The target is 5-carboxymethyl-2-hydroxymuconate isomerase from Leucothrix arctica, or possibly one domain of that enzyme. Its site consists of an extended strand near the N-terminus and several nearby loops, and the binder was a 94-residue miniprotein.

Target sequence: MLQLCGLFSTDFFSAASASNEVPTYKTDYMTKDFSMPHCTIEYSRNIEKQLSPETLLTAVHEGAVNSGLFDPAVIKIRCAPYDNISVGGNEQGSFLHVMARILSGRTAEQKTTLSHEIYKQLQQLELTVDALTVEICDIDRVSHQPCPD

Starting binder sequence: DDTFPMSAEITLKNGEYDITFSVDKLKVTKKRLKQLARFFKQDIKKSLKFLQELGVDLSGVKVDDFDYKVRREDGKLIFEATHGDIHATMIVPQ

Here is the predicted structure of the unmutated complex.
Amino acid sequence: MLQLCGLFSTDFFSAASASNEVPTYKTDYMTKDFSMPHCTIEYSRNIEKQLSPETLLTAVHEGAVNSGLFDPAVIKIRCAPYDNISVGGNEQGSFLHVMARILSGRTAEQKTTLSHEIYKQLQQLELTVDALTVEICDIDRVSHQPCPD
Amino acid sequence: DDTFPMSAEITLKNGEYDITFSVDKLKVTKKRLKQLARFFKQDIKKSLKFLQELGVDLSGVKVDDFDYKVRREDGKLIFEATHGDIHATMIVPQ
Repeated sequence: MLQLCGLFSTDFFSAASASNEVPTYKTDYMTKDFSMPHCTIEYSRNIEKQLSPETLLTAVHEGAVNSGLFDPAVIKIRCAPYDNISVGGNEQGSFLHVMARILSGRTAEQKTTLSHEIYKQLQQLELTVDALTVEICDIDRVSHQPCPD
Repeated sequence: DDTFPMSAEITLKNGEYDITFSVDKLKVTKKRLKQLARFFKQDIKKSLKFLQELGVDLSGVKVDDFDYKVRREDGKLIFEATHGDIHATMIVPQ
């Protein structure tokens, strides 16, 4: 029957209770990747005045997880500081660069999502740095070990 | 094939949230079984975030607190997770 209370509701739960149609939300297909990304974080030592290296590892891990592509347990990340640097000719400049290596054959959209999610996590650190960049590089599938099944 | 497509559907009915993840036919080795379980958990987490963005009150709901089970039925692997009014299923045809 007509349930004016349900039809009047401003809450989608109430609308669902009052109608024959159940609120349903669907995604497009999402790609899952059984392979593992290797991430390298390179940075100028001076940014350690602002944060610990462990904070960088966590941010990149969360970005890779948030991309939705990878099994979190197989994401591999390492970081290394550089003591001898130049940014635009300035030896007192600062940088943070992440390279995520993934097997070739992923789409431009998948790569862009990965780099965006990593970059977003790094931005949330509110780090003062002259250059902050994220790069996605293909690993040659044919020569890679272990070979995906 | 090192990648596979997955889709999700969330249905809200009578105060319950049914989350279903669908996967096309997929060869599942012992190694892949563990990875699928972890994908399942992570996609539940993303689904909960989506529900929060819709205004659903999920205070105190943590993906690690769900009850997780795996079973076989009629040529399918079925991953299940439950917590209160939230029911998640991932169906993997063999």

At the outset, the binder's first strand paired with the target's backbone from Pro23 to Phe34, while its first helix lay against target Tyr25, Lys32, Phe34 and the loop around Asp71. All structures and binding changes described here came from computational prediction, not measurement. Each step made two mutations in the running best, which was initially the starting design.

In the first step, the binder was altered by Ala8Glu and Leu26Ala, and its predicted grip on the target loosened greatly. Binder Ala8, on the first strand, had hydrogen-bonded through its backbone to target Thr27, and binder Leu26, in a loop, had rested against target Phe34. The variant had no reliable bound position. Crowding at the paired strands or lost hydrophobic contact could each explain that.

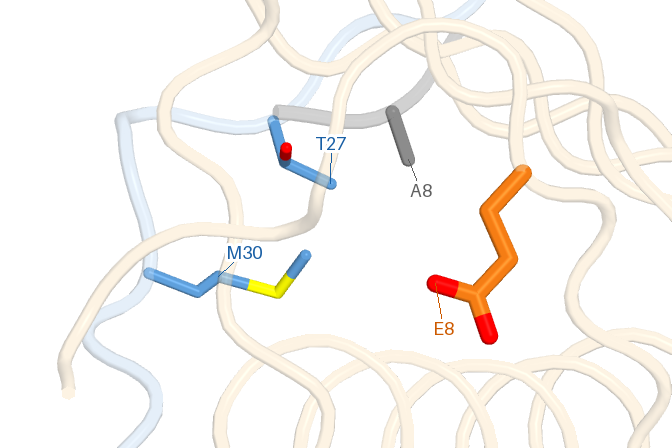
Ala8Glu is overlaid on the earlier pose near target Thr27 and Met30, with the old side chain gray, the new one orange and target residues blue. These views use one predicted model apiece and draw its polar contacts as dashes; some don't hold up in repeat predictions, and the text doesn't count them.

Next, Ala8Arg and Ile10Met were modeled, and they appeared to impair binding severely. Binder Ile10 had continued the strand pairing through its backbone, opposite target Tyr25. The model could not place this variant with confidence. Methionine favors strands less than isoleucine does, and with both charges faring badly at binder position 8, size may have been the difficulty there.

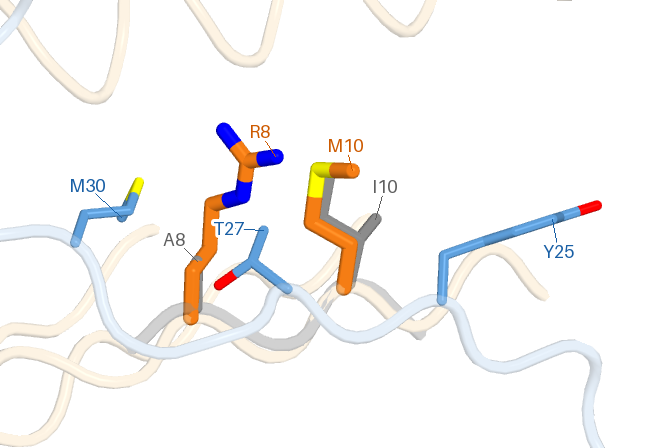
Ala8Arg and Ile10Met are overlaid on the earlier pose near target Tyr25, Thr27 and Met30.

Glu9Lys and Arg32Lys on the binder sent predicted binding far below the running best. Binder Glu9 had lain against target Thr24 and Lys26, and Arg32, on the binder's helix, against target Phe34. No dependable complex emerged. Putting a positive charge beside target Lys26 seems the likelier problem, although the gentler arginine swap was never tested alone.

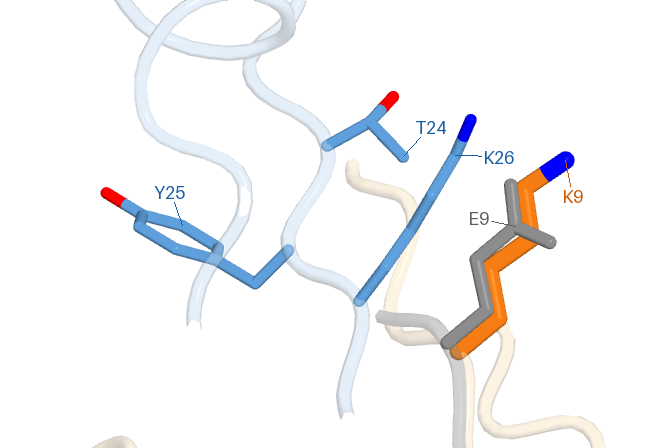
Glu9Lys is shown with target Thr24, Tyr25 and Lys26.

With Ala8Thr and Leu12Ile, the binder's computed affinity fell steeply. Binder Leu12 had anchored one end of the pairing, bonding to the backbone of target Pro23 and touching target Tyr25, and the variant's position was left uncertain. Both new side chains branch close to the backbone. That normally suits a strand, but it may have been awkward where the chains met closely.

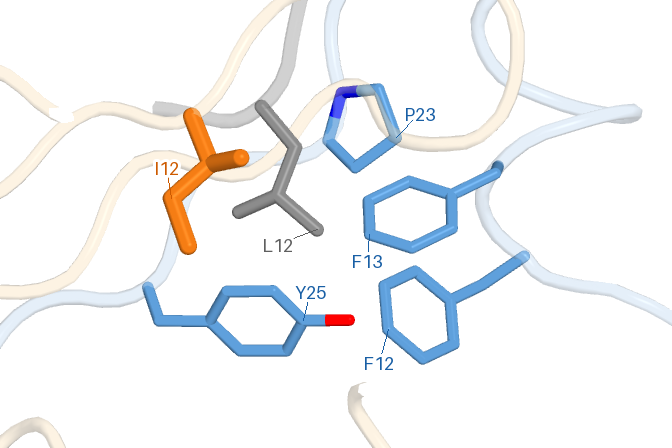
Leu12Ile is overlaid on the earlier pose among target Phe12, Phe13, Pro23 and Tyr25.

The binder was then altered by Tyr17Phe and Gln35Glu, which greatly weakened its modeled hold. Tyr17, on the binder's second strand, had made no consistent target contact, whereas Gln35, on its helix, had hydrogen-bonded to target Asp71 and the backbone of target Phe34. The variant found no convincing placement. Glutamate cannot donate hydrogen bonds as glutamine does and would repel the aspartate, making it the more plausible cause.

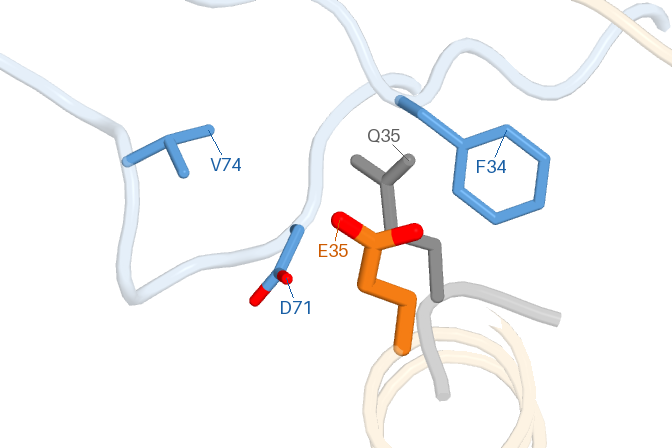
Gln35Glu is shown with target Phe34, Asp71 and Val74.

Thr3Gln and Met6Asp were modeled next and appeared to damage binding badly. On the binder's first strand, Thr3 had touched target Thr31 and Asp33, while Met6 had paired with the backbone of target Met30 and lain along target Lys32. No trustworthy arrangement remained. Aspartate is a poor strand former and lacks methionine's long nonpolar surface, which may have outweighed any attraction to the lysine.

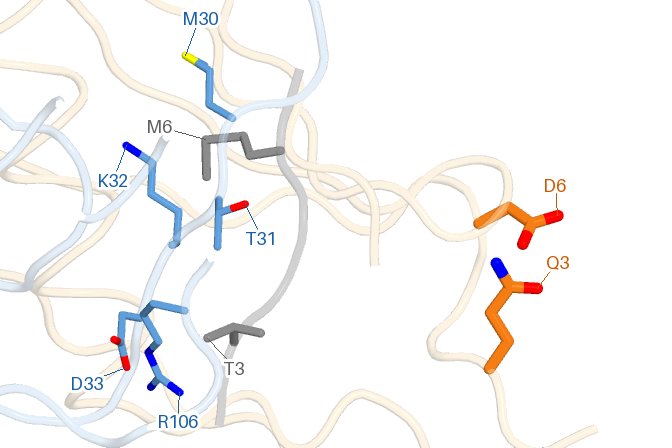
Thr3Gln and Met6Asp are overlaid on the earlier pose beside target Met30 through Asp33 and Arg106.

Asp2Asn and Gln42Val on the binder raised predicted binding above the running best. Binder Asp2, in the N-terminal loop, had formed salt bridges with target Arg106 and Arg141 but also sat near the negative target Asp33. Asparagine gave up both the bridges and the repulsion, kept the backbone bond to target Phe34 and the contact with target Pro148, and added target Ser35. On the binder's helix, Val42 touched target Pro72 as glutamine had, and Lys46 gained contact with target Gly68. Relief of charge repulsion or a more nonpolar partner for the proline could explain the gain. Both mutations were carried forward.

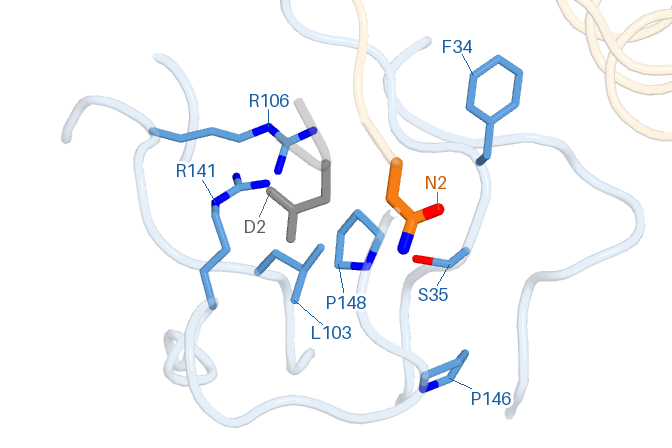
Asp2Asn is shown with target Phe34, Ser35, Arg106, Arg141 and Pro148.

With Phe39Pro and Lys49Tyr, both in the binder's helix, expected affinity dropped sharply. Binder Phe39 had nestled between target Lys32 to Phe34 and target Leu69 to Asp71, and binder Lys49 had sat near the like-charged target Lys120. The model no longer settled on a complex. Proline removes the ring spanning those target segments and tends to break helices, probably overwhelming any benefit from removing the charge.

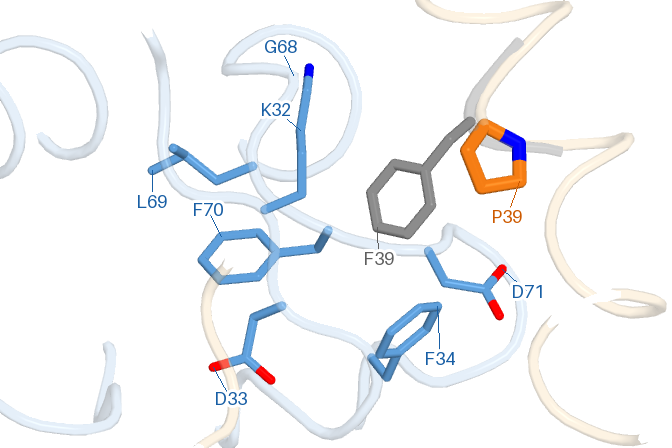
Phe39Pro is overlaid on the earlier pose between target Lys32 to Phe34 and Gly68 to Asp71.

The helix was then altered by Lys46Tyr and Glu53Asp, and the binder's predicted grip loosened. Binder Lys46 had touched target Phe12 and Gly68 and hydrogen-bonded to the backbone of target Asn66, but tyrosine only grazed target Phe8 and Asn66. Shortening binder Glu53 also lost its hydrogen bond to target Ser9. Both positions seemed to need a long, flexible side chain to reach their partners.

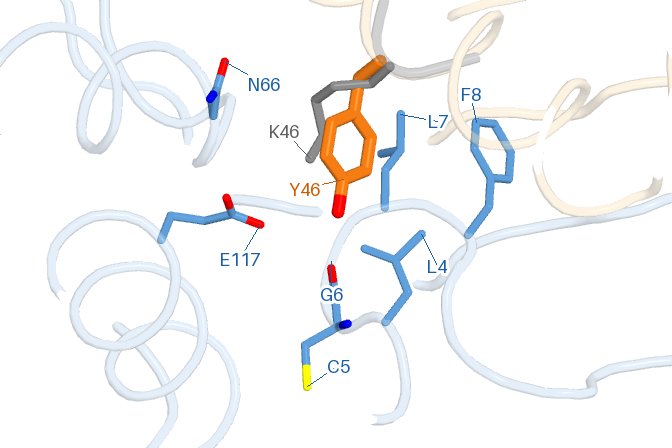
Lys46Tyr is shown with target Leu4 through Phe8, Asn66 and Glu117.

The following step modeled Phe39Lys and Leu54Phe, which appeared to impair binding heavily. Leu54, farther along the binder's helix, had rested on target Tyr25. No binding arrangement could be trusted. Lysine suits a helix, so losing the ring at binder position 39 may matter even without proline's distortion, and it also brought a like charge toward target Lys32.

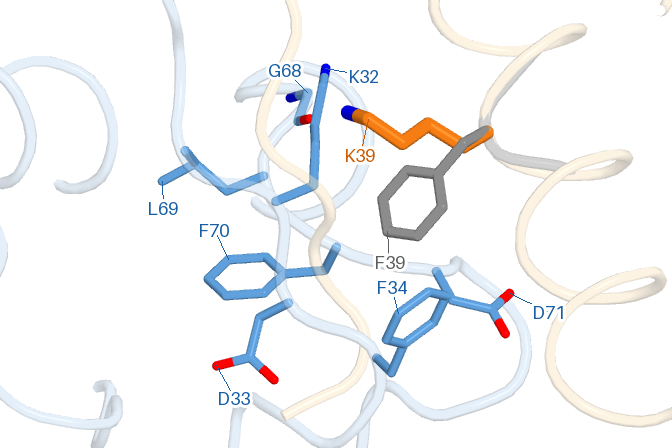
Phe39Lys is overlaid on the earlier pose near target Lys32, Phe34, Leu69, Phe70 and Asp71.

Ser47Ala and Phe50His on the binder's helix put predicted binding below the running best. Binder Ser47 had only brushed target Phe13, and alanine made no lasting contact. Binder Phe50 had touched target Phe13 and Tyr25, whereas histidine touched target Phe8 and Tyr25. Binder Ile10 gained contact with that tyrosine, but binder Leu12 lost it, along with its backbone bond to target Pro23. A more polar ring may have unsettled this aromatic cluster and frayed the strand pairing.

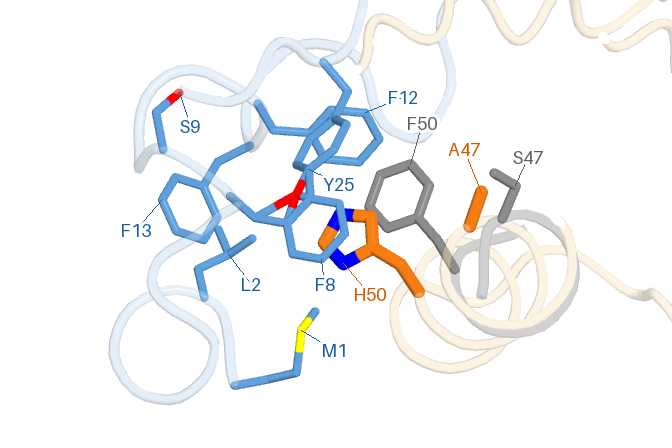
Phe50His and Ser47Ala are shown with target Phe8, Ser9, Phe12, Phe13 and Tyr25.

With Asp1Glu and Phe4Leu, modeled affinity fell a long way. The binder's first residue stayed negative and close to target Asp149. On the binder's strand, Leu4 kept the backbone bond to target Lys32 and the contact with target Phe34, but no longer lay against the lysine. Binder Leu26 and Leu36 also lost target Phe34, and binder Arg38 stopped nestling against target Asp71. The larger ring had probably helped organize the whole pocket around target Phe34.

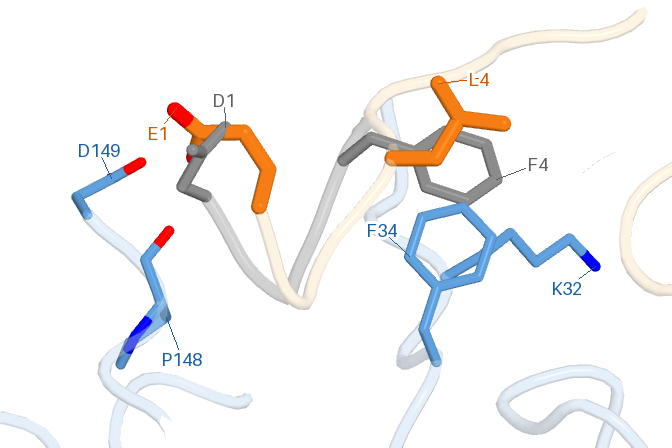
Phe4Leu and Asp1Glu are shown with target Lys32, Phe34, Pro148 and Asp149.

The binder was next altered by Leu12Tyr and Leu54Phe, and its computed hold slackened. Both leucines had touched target Tyr25, and neither replacement did. Binder Tyr12 kept its backbone bond but leaned on target Pro23, binder Phe54 had no regular partner, and binder Thr11 shifted from target Val22 to Thr24. The rings apparently fitted less well around the tyrosine. Since Leu54Phe still allowed a defined complex here, the earlier, larger loss pointed more toward Phe39Lys.

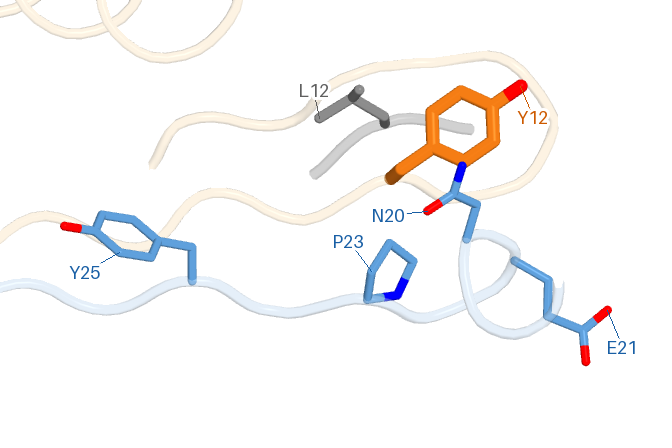
Leu12Tyr is shown with target Asn20, Glu21, Pro23 and Tyr25.

Met6Ile and Phe39Asn were then modeled and appeared to weaken binding drastically. The variant could not be positioned reliably. Isoleucine kept binder position 6 nonpolar but had less reach along target Lys32, and asparagine was small and polar for the space beside target Phe34 and Phe70. Proline, lysine and asparagine at binder position 39 had all accompanied large losses, suggesting that the missing ring was the common cause.

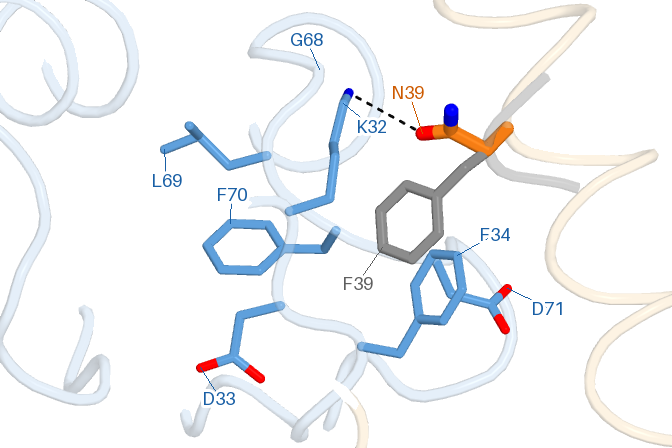
Phe39Asn is shown between target Lys32 to Phe34 and Gly68 to Asp71.

Asn2His and Lys46Tyr on the binder lowered predicted binding relative to the running best. Binder His2 retained the backbone bond to target Phe34 and the contact with target Ser35 but lost target Pro148, while binder Thr3 picked up target Lys32. Binder Tyr46 again only skimmed target Phe8 and Asn66. The repeated decline cast suspicion on the tyrosine, though histidine may have contributed.

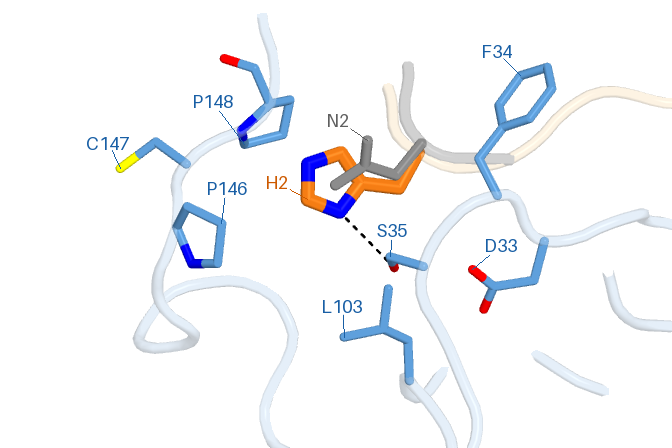
Asn2His is shown with target Asp33, Phe34, Ser35 and Pro148.

With Pro5Glu and Gln35Trp, the binder's expected affinity declined steeply. Binder Glu5, on the strand, touched target Tyr29 as proline had. Binder Trp35 still met target Phe34 and Asp71 but hydrogen-bonded to neither. Binder Arg32 and Leu36 lost target Phe34, and binder Arg38 sat less closely against target Asp71, although binder Lys46 gained a bond to the backbone of target Ser67. The bulky ring may have wedged the helix away. Like glutamate, it could not reproduce glutamine's hydrogen bonding.

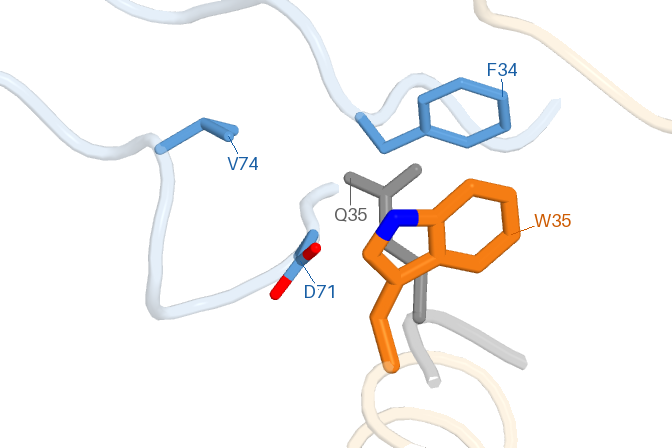
Gln35Trp is shown with target Phe34, Asp71 and Val74.

The binder was then altered by Pro5Lys and Lys49Arg, and its predicted grip tightened. Binder Lys5 preserved the contact with target Tyr29. Binder Arg49 remained near target Lys120 but now formed a salt bridge with target Glu117, plausibly through the reach of its broad charged tip. Binder Lys46 gave up its bond to target Asn66 and gained a salt bridge with target Asp11. These charge pairs offer an explanation, though neither mutation was tested alone. Both were kept in the new running best.

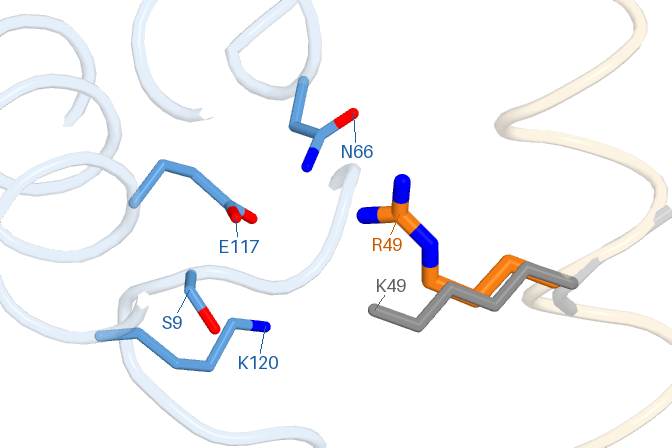
Lys49Arg is shown with target Ser9, Asn66, Glu117 and Lys120.

Met6Glu and Ala8Thr were modeled on that design and appeared to impair binding profoundly. Binder Met6 had still lain along target Lys32, and binder Ala8 had been touching target Phe13 besides pairing with target Thr27. The variant had no credible bound position. As before, enlarging position 8 or replacing the unbranched, nonpolar methionine may have disturbed the closely paired strands.

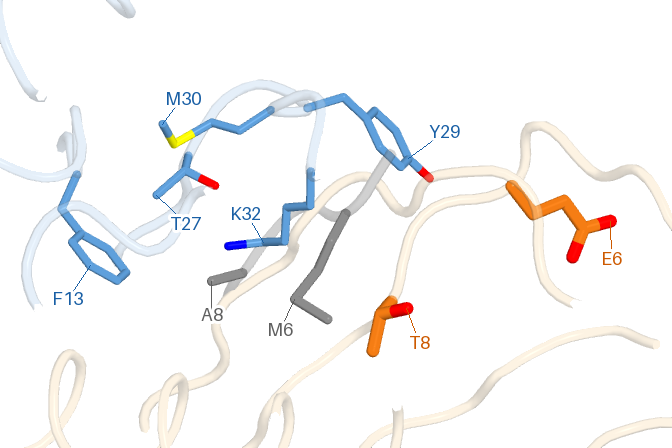
Ala8Thr and Met6Glu are overlaid on the earlier pose near target Phe13, Thr27, Tyr29, Met30 and Lys32.

The best design overall carried Asp2Asn, Pro5Lys, Gln42Val and Lys49Arg. It had a confidently modeled interface and was predicted to bind better than the starting design.

Final binder sequence: DNTFKMSAEITLKNGEYDITFSVDKLKVTKKRLKQLARFFKVDIKKSLRFLQELGVDLSGVKVDDFDYKVRREDGKLIFEATHGDIHATMIVPQ

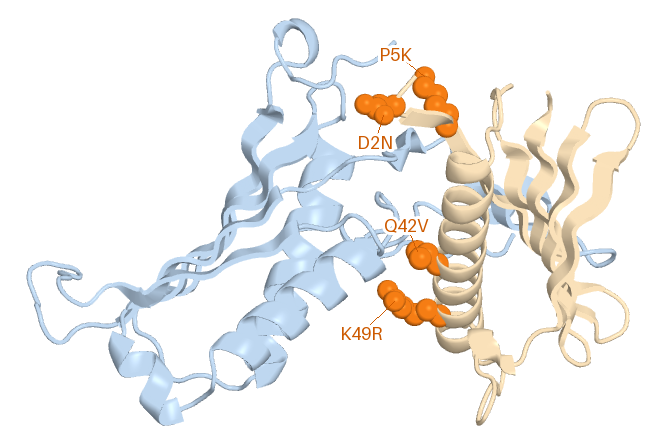
The final complex is shown with the target pale blue, the binder pale orange and the side chains that differ from the start as orange spheres.

For this target, the predictions favor a binder strand that pairs with the backbone from target Pro23 to Phe34, with a small Ala8, an unbranched nonpolar Met6, and Glu9 beside target Lys26. Around target Phe34, they favor aromatic rings at binder positions 4 and 39 and a neutral, hydrogen-bonding Gln35 facing target Asp71. Around target Tyr25, they favor binder Phe50 with leucines at 12 and 54. At the edges, the preferred binder combination was neutral Asn2, Lys5 on target Tyr29, Val42 on target Pro72, and the long, positive Lys46 and Arg49 reaching target Asp11 and Glu117.

The predictions argue against enlarging binder position 8, putting acids at 6 or 35, removing the rings at 4 or 39, and introducing rings at 12, 35, 46 or 54. Because every step changed two residues, these preferences are inferences, best supported where several substitutions at one position agreed.